# Shaping a minibinder against Burkholderia OrgA/MxiK

The surface covered by this binder ran from a patch of methionine, tyrosine and isoleucine, edged by an arginine, to a helix presenting cysteine, leucine and glutamine. It belonged to OrgA/MxiK, a type III secretion apparatus protein from Burkholderia.

The target sequence: MTRQALMAVMYGPISYAHDDYRTIGELDLTRLPACLANQQLILHHRLTTGIDPAWLEVPALRRCIDRWSILPRACFLLGARRQRAKLIEMGRYARLDTGAQRFLCAPLAASLAVRGPHESSDVAPVLAGLNMLAPLLARLPGALRQRLPLLFPHADRTDIACALNSTSGMYAGRALALLRAVDHDEFLTTNTPPIG

The starting binder, 81 residues long: MDSFEAEYLARDLKELEKEIGNLTPKEIKLFFRSLRRRWKENIKDNPDISEKTKARLKRRLRRVRKKARRRTGDKDLDDFD

The two are predicted to dock like this:
Amino acid sequence: MTRQALMAVMYGPISYAHDDYRTIGELDLTRLPACLANQQLILHHRLTTGIDPAWLEVPALRRCIDRWSILPRACFLLGARRQRAKLIEMGRYARLDTGAQRFLCAPLAASLAVRGPHESSDVAPVLAGLNMLAPLLARLPGALRQRLPLLFPHADRTDIACALNSTSGMYAGRALALLRAVDHDEFLTTNTPPIG
Amino acid sequence: MDSFEAEYLARDLKELEKEIGNLTPKEIKLFFRSLRRRWKENIKDNPDISEKTKARLKRRLRRVRKKARRRTGDKDLDDFD
């Protein structure tokens, strides 16, 4: 149920936090009971804990909440697809996991089509995908937005903030459709490609 | 449950009561201090939480405080009022 997922996102950050956030000073959060680890993450990062029950009535929020832990994978898949031509030219397609290969070859509605690779190749696929989802993610309630950086490496926190602050809510519907398009087990699975 | 904050506090109190024997005195003090802050900030004066629920949570908090005093030797752990 989305209610339990919301409580997990809001009160259980240890369950989805990137490894970079699992130590606070000398305190190793992986050695603590989950309730204490969560409490330390909430306190240290000054995460707000107030929940508005109306959030559960908004379909876009419900999807983000229910699929919270897959957001980094979704960003990677979307970004890799945007960089598809470059990955193929560099011979990197065959080294992608099976789910990513499937997503890069899957049909995508013309209105959602990821543009070709004339964007900078210096941006990691995860960050490219984050920029594609930012119109949706920027519309999340502040408490949920506070928690987004915890899903990604600590080094990405400035890029995440930039993406969320520089986006227009005008494309939130497109971003939601992209999240739905990637949210299939056949794409989310990270099986190792066969050798040769 | 009629409030997310009440449910959240109740779960953590239950977990602390269960795990208290496995925590160091420092961890018990840290956890208890944080639970007290959450009570004061999120529960005590929250109009969306019934007085019956507040009373139940307060009784459990006091029970946990008694166990924490025994395990830490700290007589001065703050009350939840």

Every structure and every effect on binding described here was computed by a predictive model, not measured.

On the binder's first helix, Phe4 lay against target Arg3, Leu6, Met7, Tyr11, Ile51 and Pro53, while Glu7 formed a salt bridge with target Arg3. On its second helix, Phe31 rested on target Cys35, Leu36 and Gln39. Each mutant carried replacements in the binder and was compared with its parent, the best design up to that point.

## Phe4Leu, Glu5Thr and Leu30Ile

Together, Phe4Leu, Glu5Thr and Leu30Ile were predicted to diminish binding sharply. Binder Glu5 and Leu30 had only grazed the target, so the loss of the well-surrounded Phe4 ring was the natural suspect. The mutant could not be placed reliably, however, leaving no new contacts to inspect.

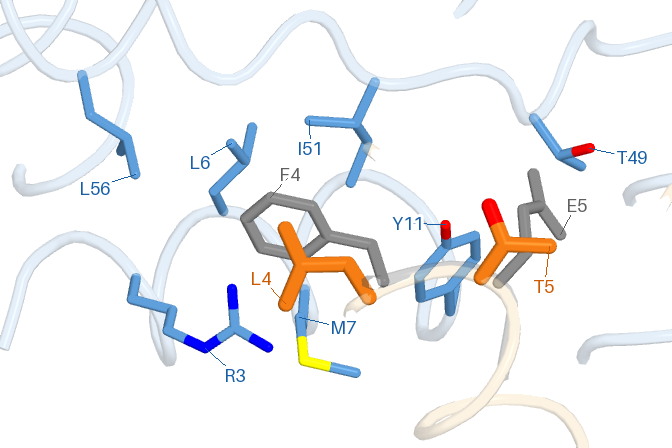
Phe4Leu and Glu5Thr overlaid on the parent's pose near target Met7, Tyr11 and Ile51, with old side chains gray, new ones orange and target residues blue. These views use one predicted model apiece and draw its polar contacts as dashes; the text counts only contacts that most of the models share.

## Phe4Ile and Leu35Asn

With Phe4Ile and Leu35Asn, the modelled interface deteriorated. Isoleucine kept target Arg3, Met7 and Ile51 but missed Leu6, Tyr11 and Pro53. Binder Asn35 gained a hydrogen bond to target Gln39 as binder Ser34 lost one, so the polar change may have amounted to a trade.

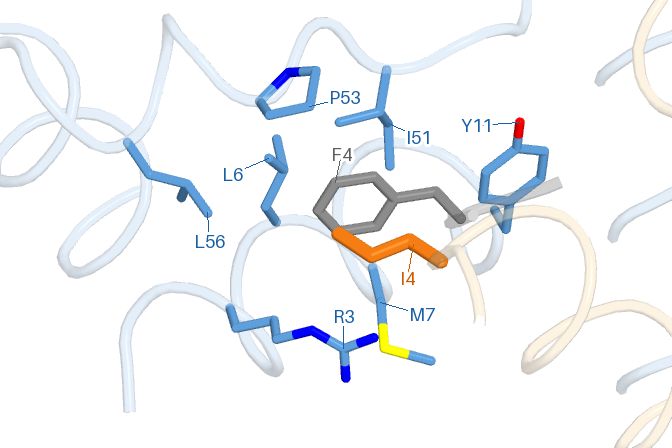
Phe4Ile among target Arg3, Met7, Tyr11 and Ile51.

## Glu5Asn, Glu7Tyr and Phe31Thr

The combination of Glu5Asn, Glu7Tyr and Phe31Thr was computed to be highly unfavorable. No dependable pose emerged. The mutant lacked both the charge that had paired with target Arg3 and the ring that had covered target Cys35 and Leu36, which plausibly loosened both helices at once.

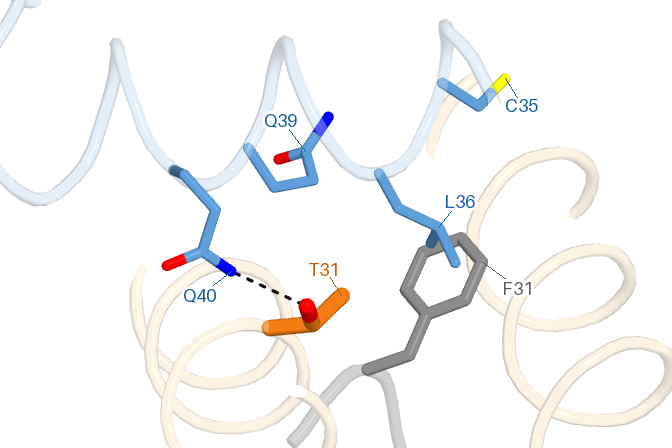
Phe31Thr beside target Cys35, Leu36 and Gln39.

## Phe4Val and Leu23Val

Phe4Val with Leu23Val gave a mutant far less likely to bind, by the model. Binder Val23 kept target Pro33 and added Leu36, but binder Val4 reached only target Met7, Tyr11 and Ile51. Valine was probably too short to fill the space left by the ring.

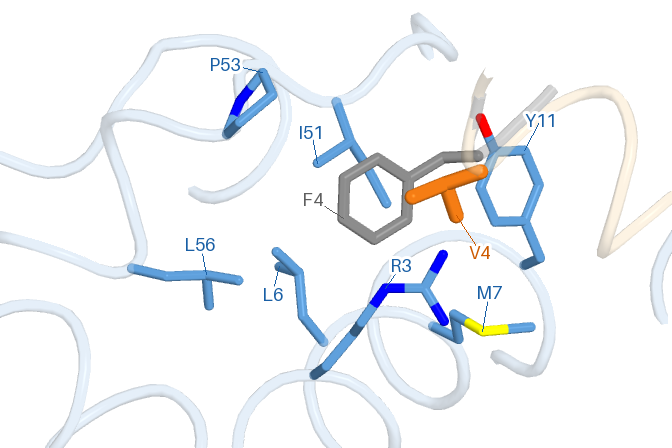
Phe4Val among target Arg3, Met7, Tyr11 and Ile51.

## Arg11Met, Leu23Gln and Phe31Leu

Predicted binding diminished with Arg11Met, Leu23Gln and Phe31Leu. Binder position 11 stayed marginal, and Gln23 still met target Pro33. The clearest difference was that binder Leu31 held target Cys35 and Leu36 without reaching Gln39, suggesting that the breadth of the phenylalanine had been useful.

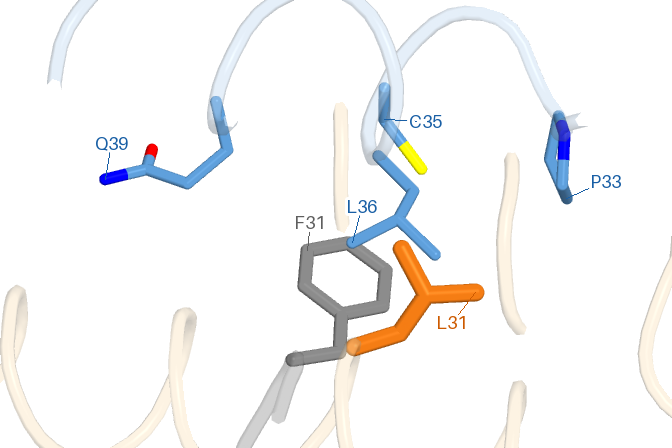
Phe31Leu beside target Cys35, Leu36 and Gln39.

## Arg11Tyr and Asn42Asp

Pairing Arg11Tyr with Asn42Asp was computed to be unfavorable. The new tyrosine gave up the arginine's faint contact with target Met7 and Tyr11, while binder position 42 brushed target Thr49 as before. Such small changes did not explain the result.

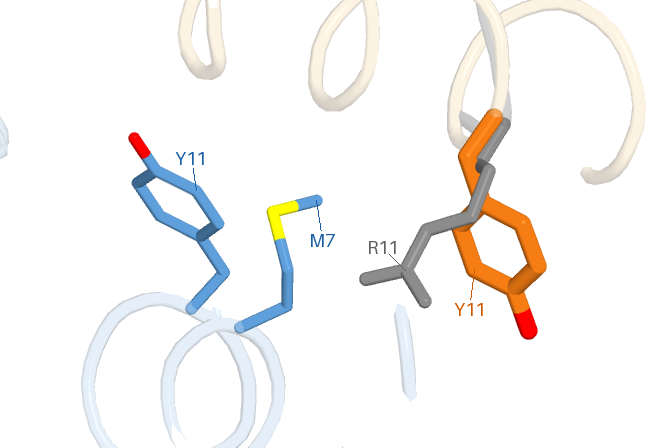
Binder Arg11Tyr near target Met7 and Tyr11.

## Tyr8Glu and Arg38Ala

Under Tyr8Glu and Arg38Ala, the modelled interface deteriorated badly. Binder Glu8 still leaned on target Tyr11, but target Gln39 lost both a light touch from binder position 38 and its hydrogen bond with binder Ser34. A charge beside the largely nonpolar patch may have added a cost, since carboxylates give up water reluctantly.

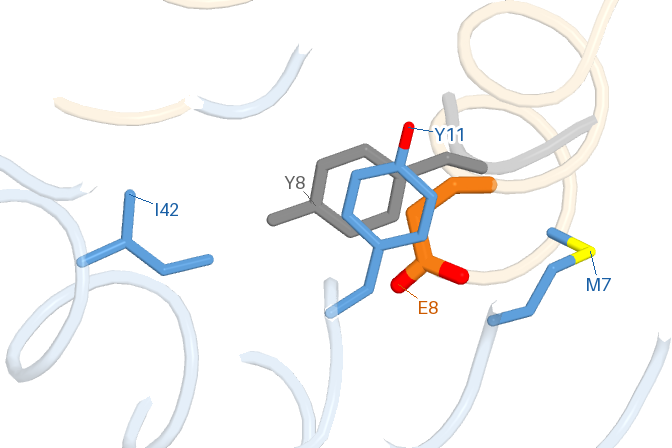
Tyr8Glu near target Met7, Tyr11 and Ile42.

## Phe4Met and Glu7Arg

Phe4Met and Glu7Arg were predicted to diminish binding greatly. Binder Met4 retained only target Met7, and binder Arg7 made no lasting contact, presumably disfavored by the like charge of target Arg3. The binder shifted, bringing its Met1 onto target Ile51 and its Leu23 away from target Pro33.

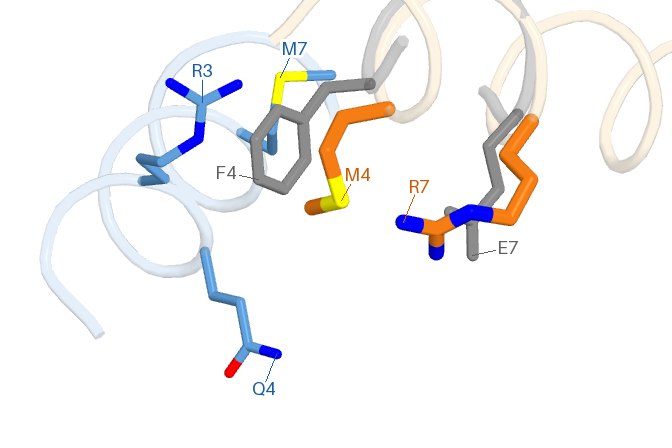
Phe4Met and Glu7Arg near target Arg3, Gln4 and Met7, with the parent overlaid on the new pose.

## Phe4Tyr, Glu15Gln and Phe31Leu

By the model, the mutant carrying Phe4Tyr, Glu15Gln and Phe31Leu was much less likely to bind. Its placement was too uncertain to yield contacts. The added hydroxyl may have suited the nonpolar patch poorly, but two binder residues that had rested on target Cys35 changed as well.

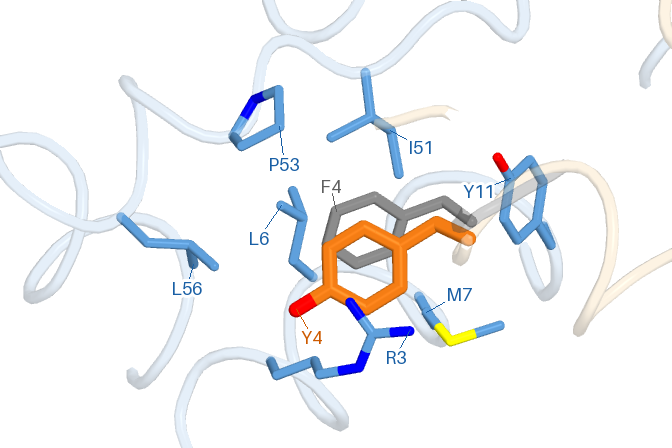
Phe4Tyr overlaid on the parent's pose among target Leu6, Met7, Tyr11 and Ile51.

## Tyr8Gln and Asn42Asp

With Tyr8Gln and Asn42Asp, the modelled interface improved, and this mutant became the parent. Binder Gln8 lay against both target Met7 and Tyr11, where tyrosine had engaged only the latter, while binder Asp42 had no stable partner. Elsewhere, binder Glu7 and Arg11 gained hydrogen bonds to target Gln4, and binder Glu15 reached target Pro33. A slimmer, neutral side chain may have let the first helix settle, although neither replacement was tested alone.

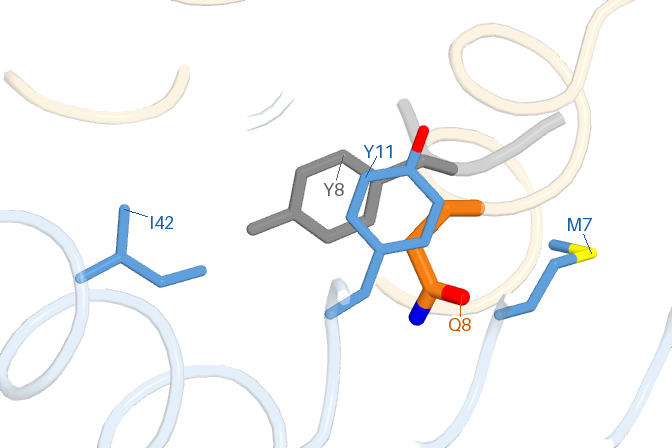
Tyr8Gln near target Met7, Tyr11 and Ile42.

## Gln8Leu and Asp12Asn

Gln8Leu together with Asp12Asn was computed to be strongly unfavorable. Binder Asn12 stayed on target Cys35, but Leu8 lost target Met7, and binder Phe4 lost target Tyr11. Branched leucine may have disturbed the seating of the nearby ring.

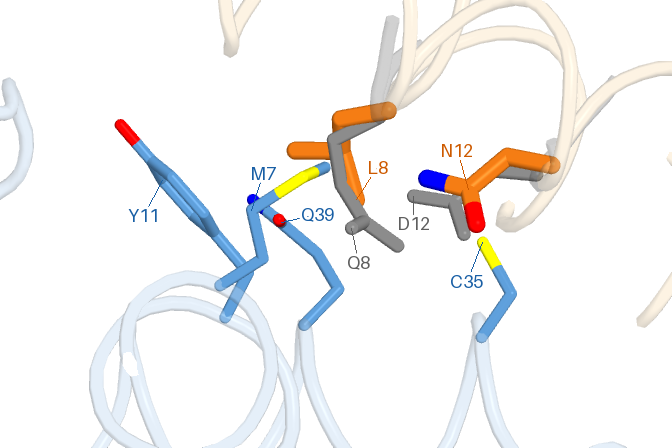
Gln8Leu and Asp12Asn with target Met7, Tyr11, Cys35 and Gln39.

## Phe4Asn, Glu7Arg and Glu27Asp

Predicted binding fell steeply with Phe4Asn, Glu7Arg and Glu27Asp. The model offered no trustworthy arrangement. In the parent, Glu7 and Glu27 had formed salt bridges with target Arg3 and Arg31, respectively. Reversing one charge, shortening the other side chain and exchanging a ring for a small amide could each have contributed.

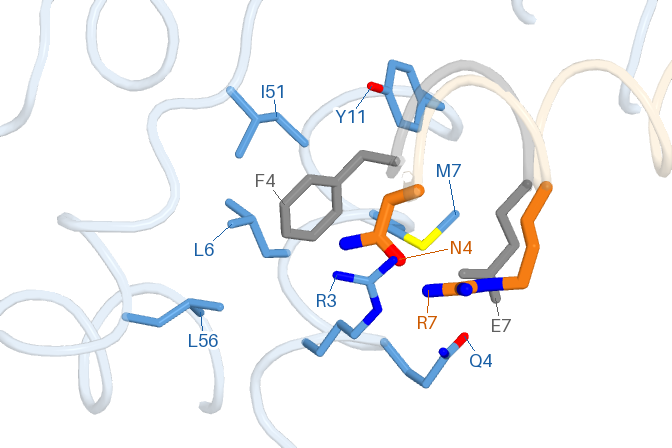
Phe4Asn and Glu7Arg overlaid on the parent's pose near target Arg3, Gln4, Met7 and Tyr11.

## Asp2Leu and Glu7Met

Asp2Leu and Glu7Met left the design less likely to bind, by the model. Binder position 2 lost its backbone hydrogen bond to target Arg3. The new methionine still touched target Met7 but could not reproduce the salt bridge to target Arg3 or the hydrogen bond to target Gln4. Fresh hydrogen bonds from binder Glu5 and Asp12 apparently did not compensate.

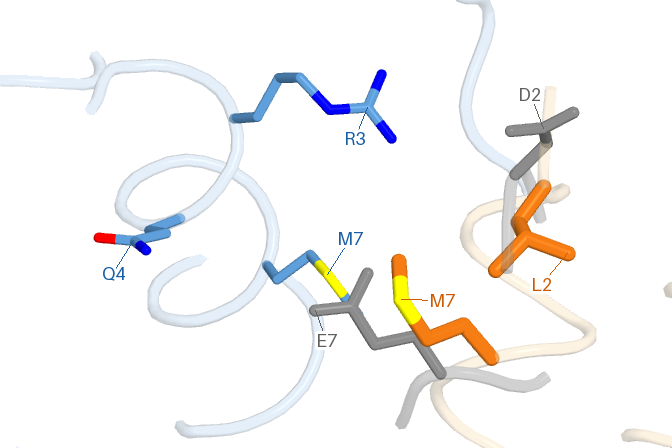
Glu7Met and Asp2Leu near target Arg3, Gln4 and Met7.

## Phe4Val, Leu30Ile and Asp42Leu

The set of Phe4Val, Leu30Ile and Asp42Leu was computed to be very unfavorable. No reliable pose was found. Since binder Leu30 and Asp42 had made little or no contact in the parent, suspicion again fell on the smaller side chain at position 4.

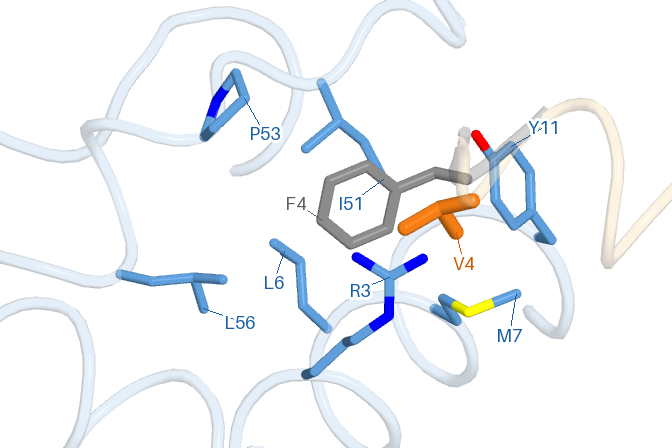
Phe4Val overlaid on the parent's pose among target Met7, Tyr11 and Ile51.

## Phe4Leu and Asp12Met

Phe4Leu plus Asp12Met was predicted to diminish binding. Binder Leu4 exchanged target Tyr11 for Leu6. Binder Met12 kept target Cys35 and extended to Gln39, but binder Phe31 lost that glutamine, and the hydrogen bond from binder Glu7 to target Gln4 disappeared. The new contacts seemed to come at the expense of established ones.

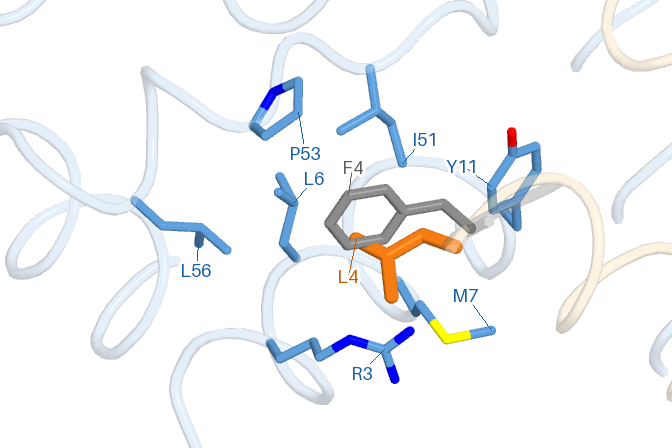
Phe4Leu among target Leu6, Met7, Tyr11 and Ile51.

## Glu15Gln, Phe31Tyr and Leu35Phe

After Glu15Gln, Phe31Tyr and Leu35Phe, the modelled interface deteriorated severely. Binder Glu15 had hydrogen-bonded to the backbone of target Ala34 and Cys35, whereas Gln15 merely skimmed Cys35. Backbone amides near the start of a helix often welcome a carboxylate, which may explain the difference. Binder Tyr31 also lost target Gln39, and Phe35 found no steady partner.

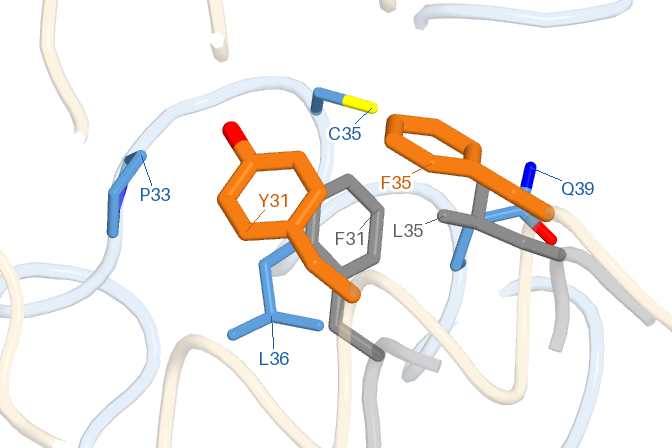
Phe31Tyr and Leu35Phe near target Cys35, Leu36 and Gln39.

## Gln8Leu, Glu15Gly and Leu16Phe

Gln8Leu, Glu15Gly and Leu16Phe made binding far less likely, by the model. This time binder Leu8 kept both target Met7 and Tyr11, yet binder Phe4 again lost that tyrosine, and both hydrogen bonds to target Gln4 vanished. Neither Gly15 nor Phe16 of the binder held the target. Glycine removed the glutamate's hydrogen bonds and may also have weakened the helix.

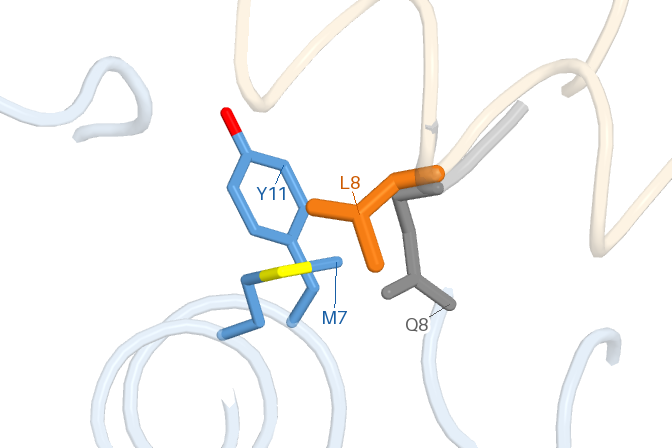
Gln8Leu beside target Met7 and Tyr11.

## Leu23Tyr, Glu27Ile and Glu41Arg

Leu23Tyr, Glu27Ile and Glu41Arg were predicted to boost binding, and all three were kept. Binder Tyr23 stayed on target Pro33, where Ile27 joined it after giving up the glutamate's contacts with target Arg31 and Leu32. Binder Glu41 had lacked a regular partner, but arginine lay along target Leu43 and hydrogen-bonded to the backbone of target Leu47. Binder Glu5 also gained hydrogen bonds to target Tyr11 and Thr49. This wider coverage probably outweighed the lost salt bridge and the lost hydrogen bonds to target Gln4 and Ala34, though no single replacement could be credited.

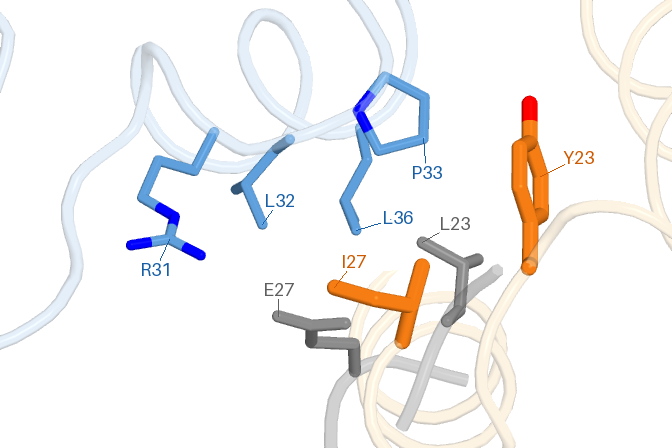
Glu27Ile and Leu23Tyr near target Arg31, Leu32, Pro33 and Leu36.

## What the target asked of a binder

That last mutant was the best design overall, carrying Tyr8Gln, Leu23Tyr, Glu27Ile, Glu41Arg and Asn42Asp. Its interface was predicted with confidence, and by the model it was far more likely to bind than the starting design.

Its sequence: MDSFEAEQLARDLKELEKEIGNYTPKIIKLFFRSLRRRWKRDIKDNPDISEKTKARLKRRLRRVRKKARRRTGDKDLDDFD

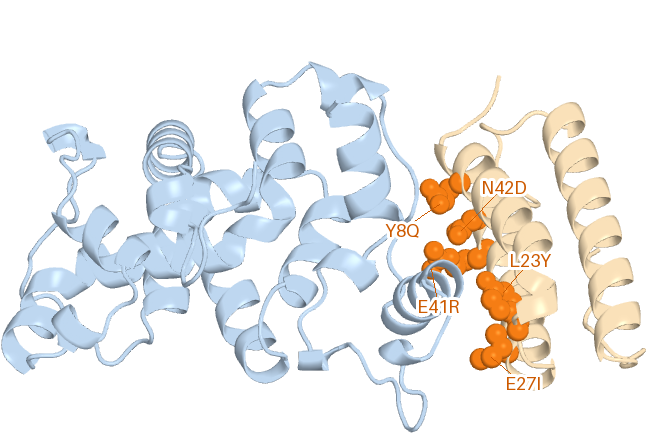
The final complex, with the target pale blue, the binder pale orange and side chains that differ from the start as orange spheres.

The predictions favored two phenylalanines on the binder: Phe4 against target Arg3, Met7, Tyr11 and Ile51, and Phe31 across target Cys35, Leu36 and Gln39. Every mutant that altered either fared worse, even with tyrosine, although other replacements always came along. On the binder's first helix, they favored glutamate at 7 facing target Arg3, glutamine at 8 over target Met7 and Tyr11, and glutamate at 15 near target Cys35. Farther along, they favored bulky, mostly nonpolar side chains at binder positions 23 and 27 around target Pro33, and a long hydrogen-bond donor at 41 reaching target Leu43 and Leu47. Binder Glu5 and Asp42 rounded out the final interface with hydrogen bonds to target Thr49.

The same predictions argued against shrinking either phenylalanine, removing or reversing the charge at position 7, and placing leucine or glutamate at position 8.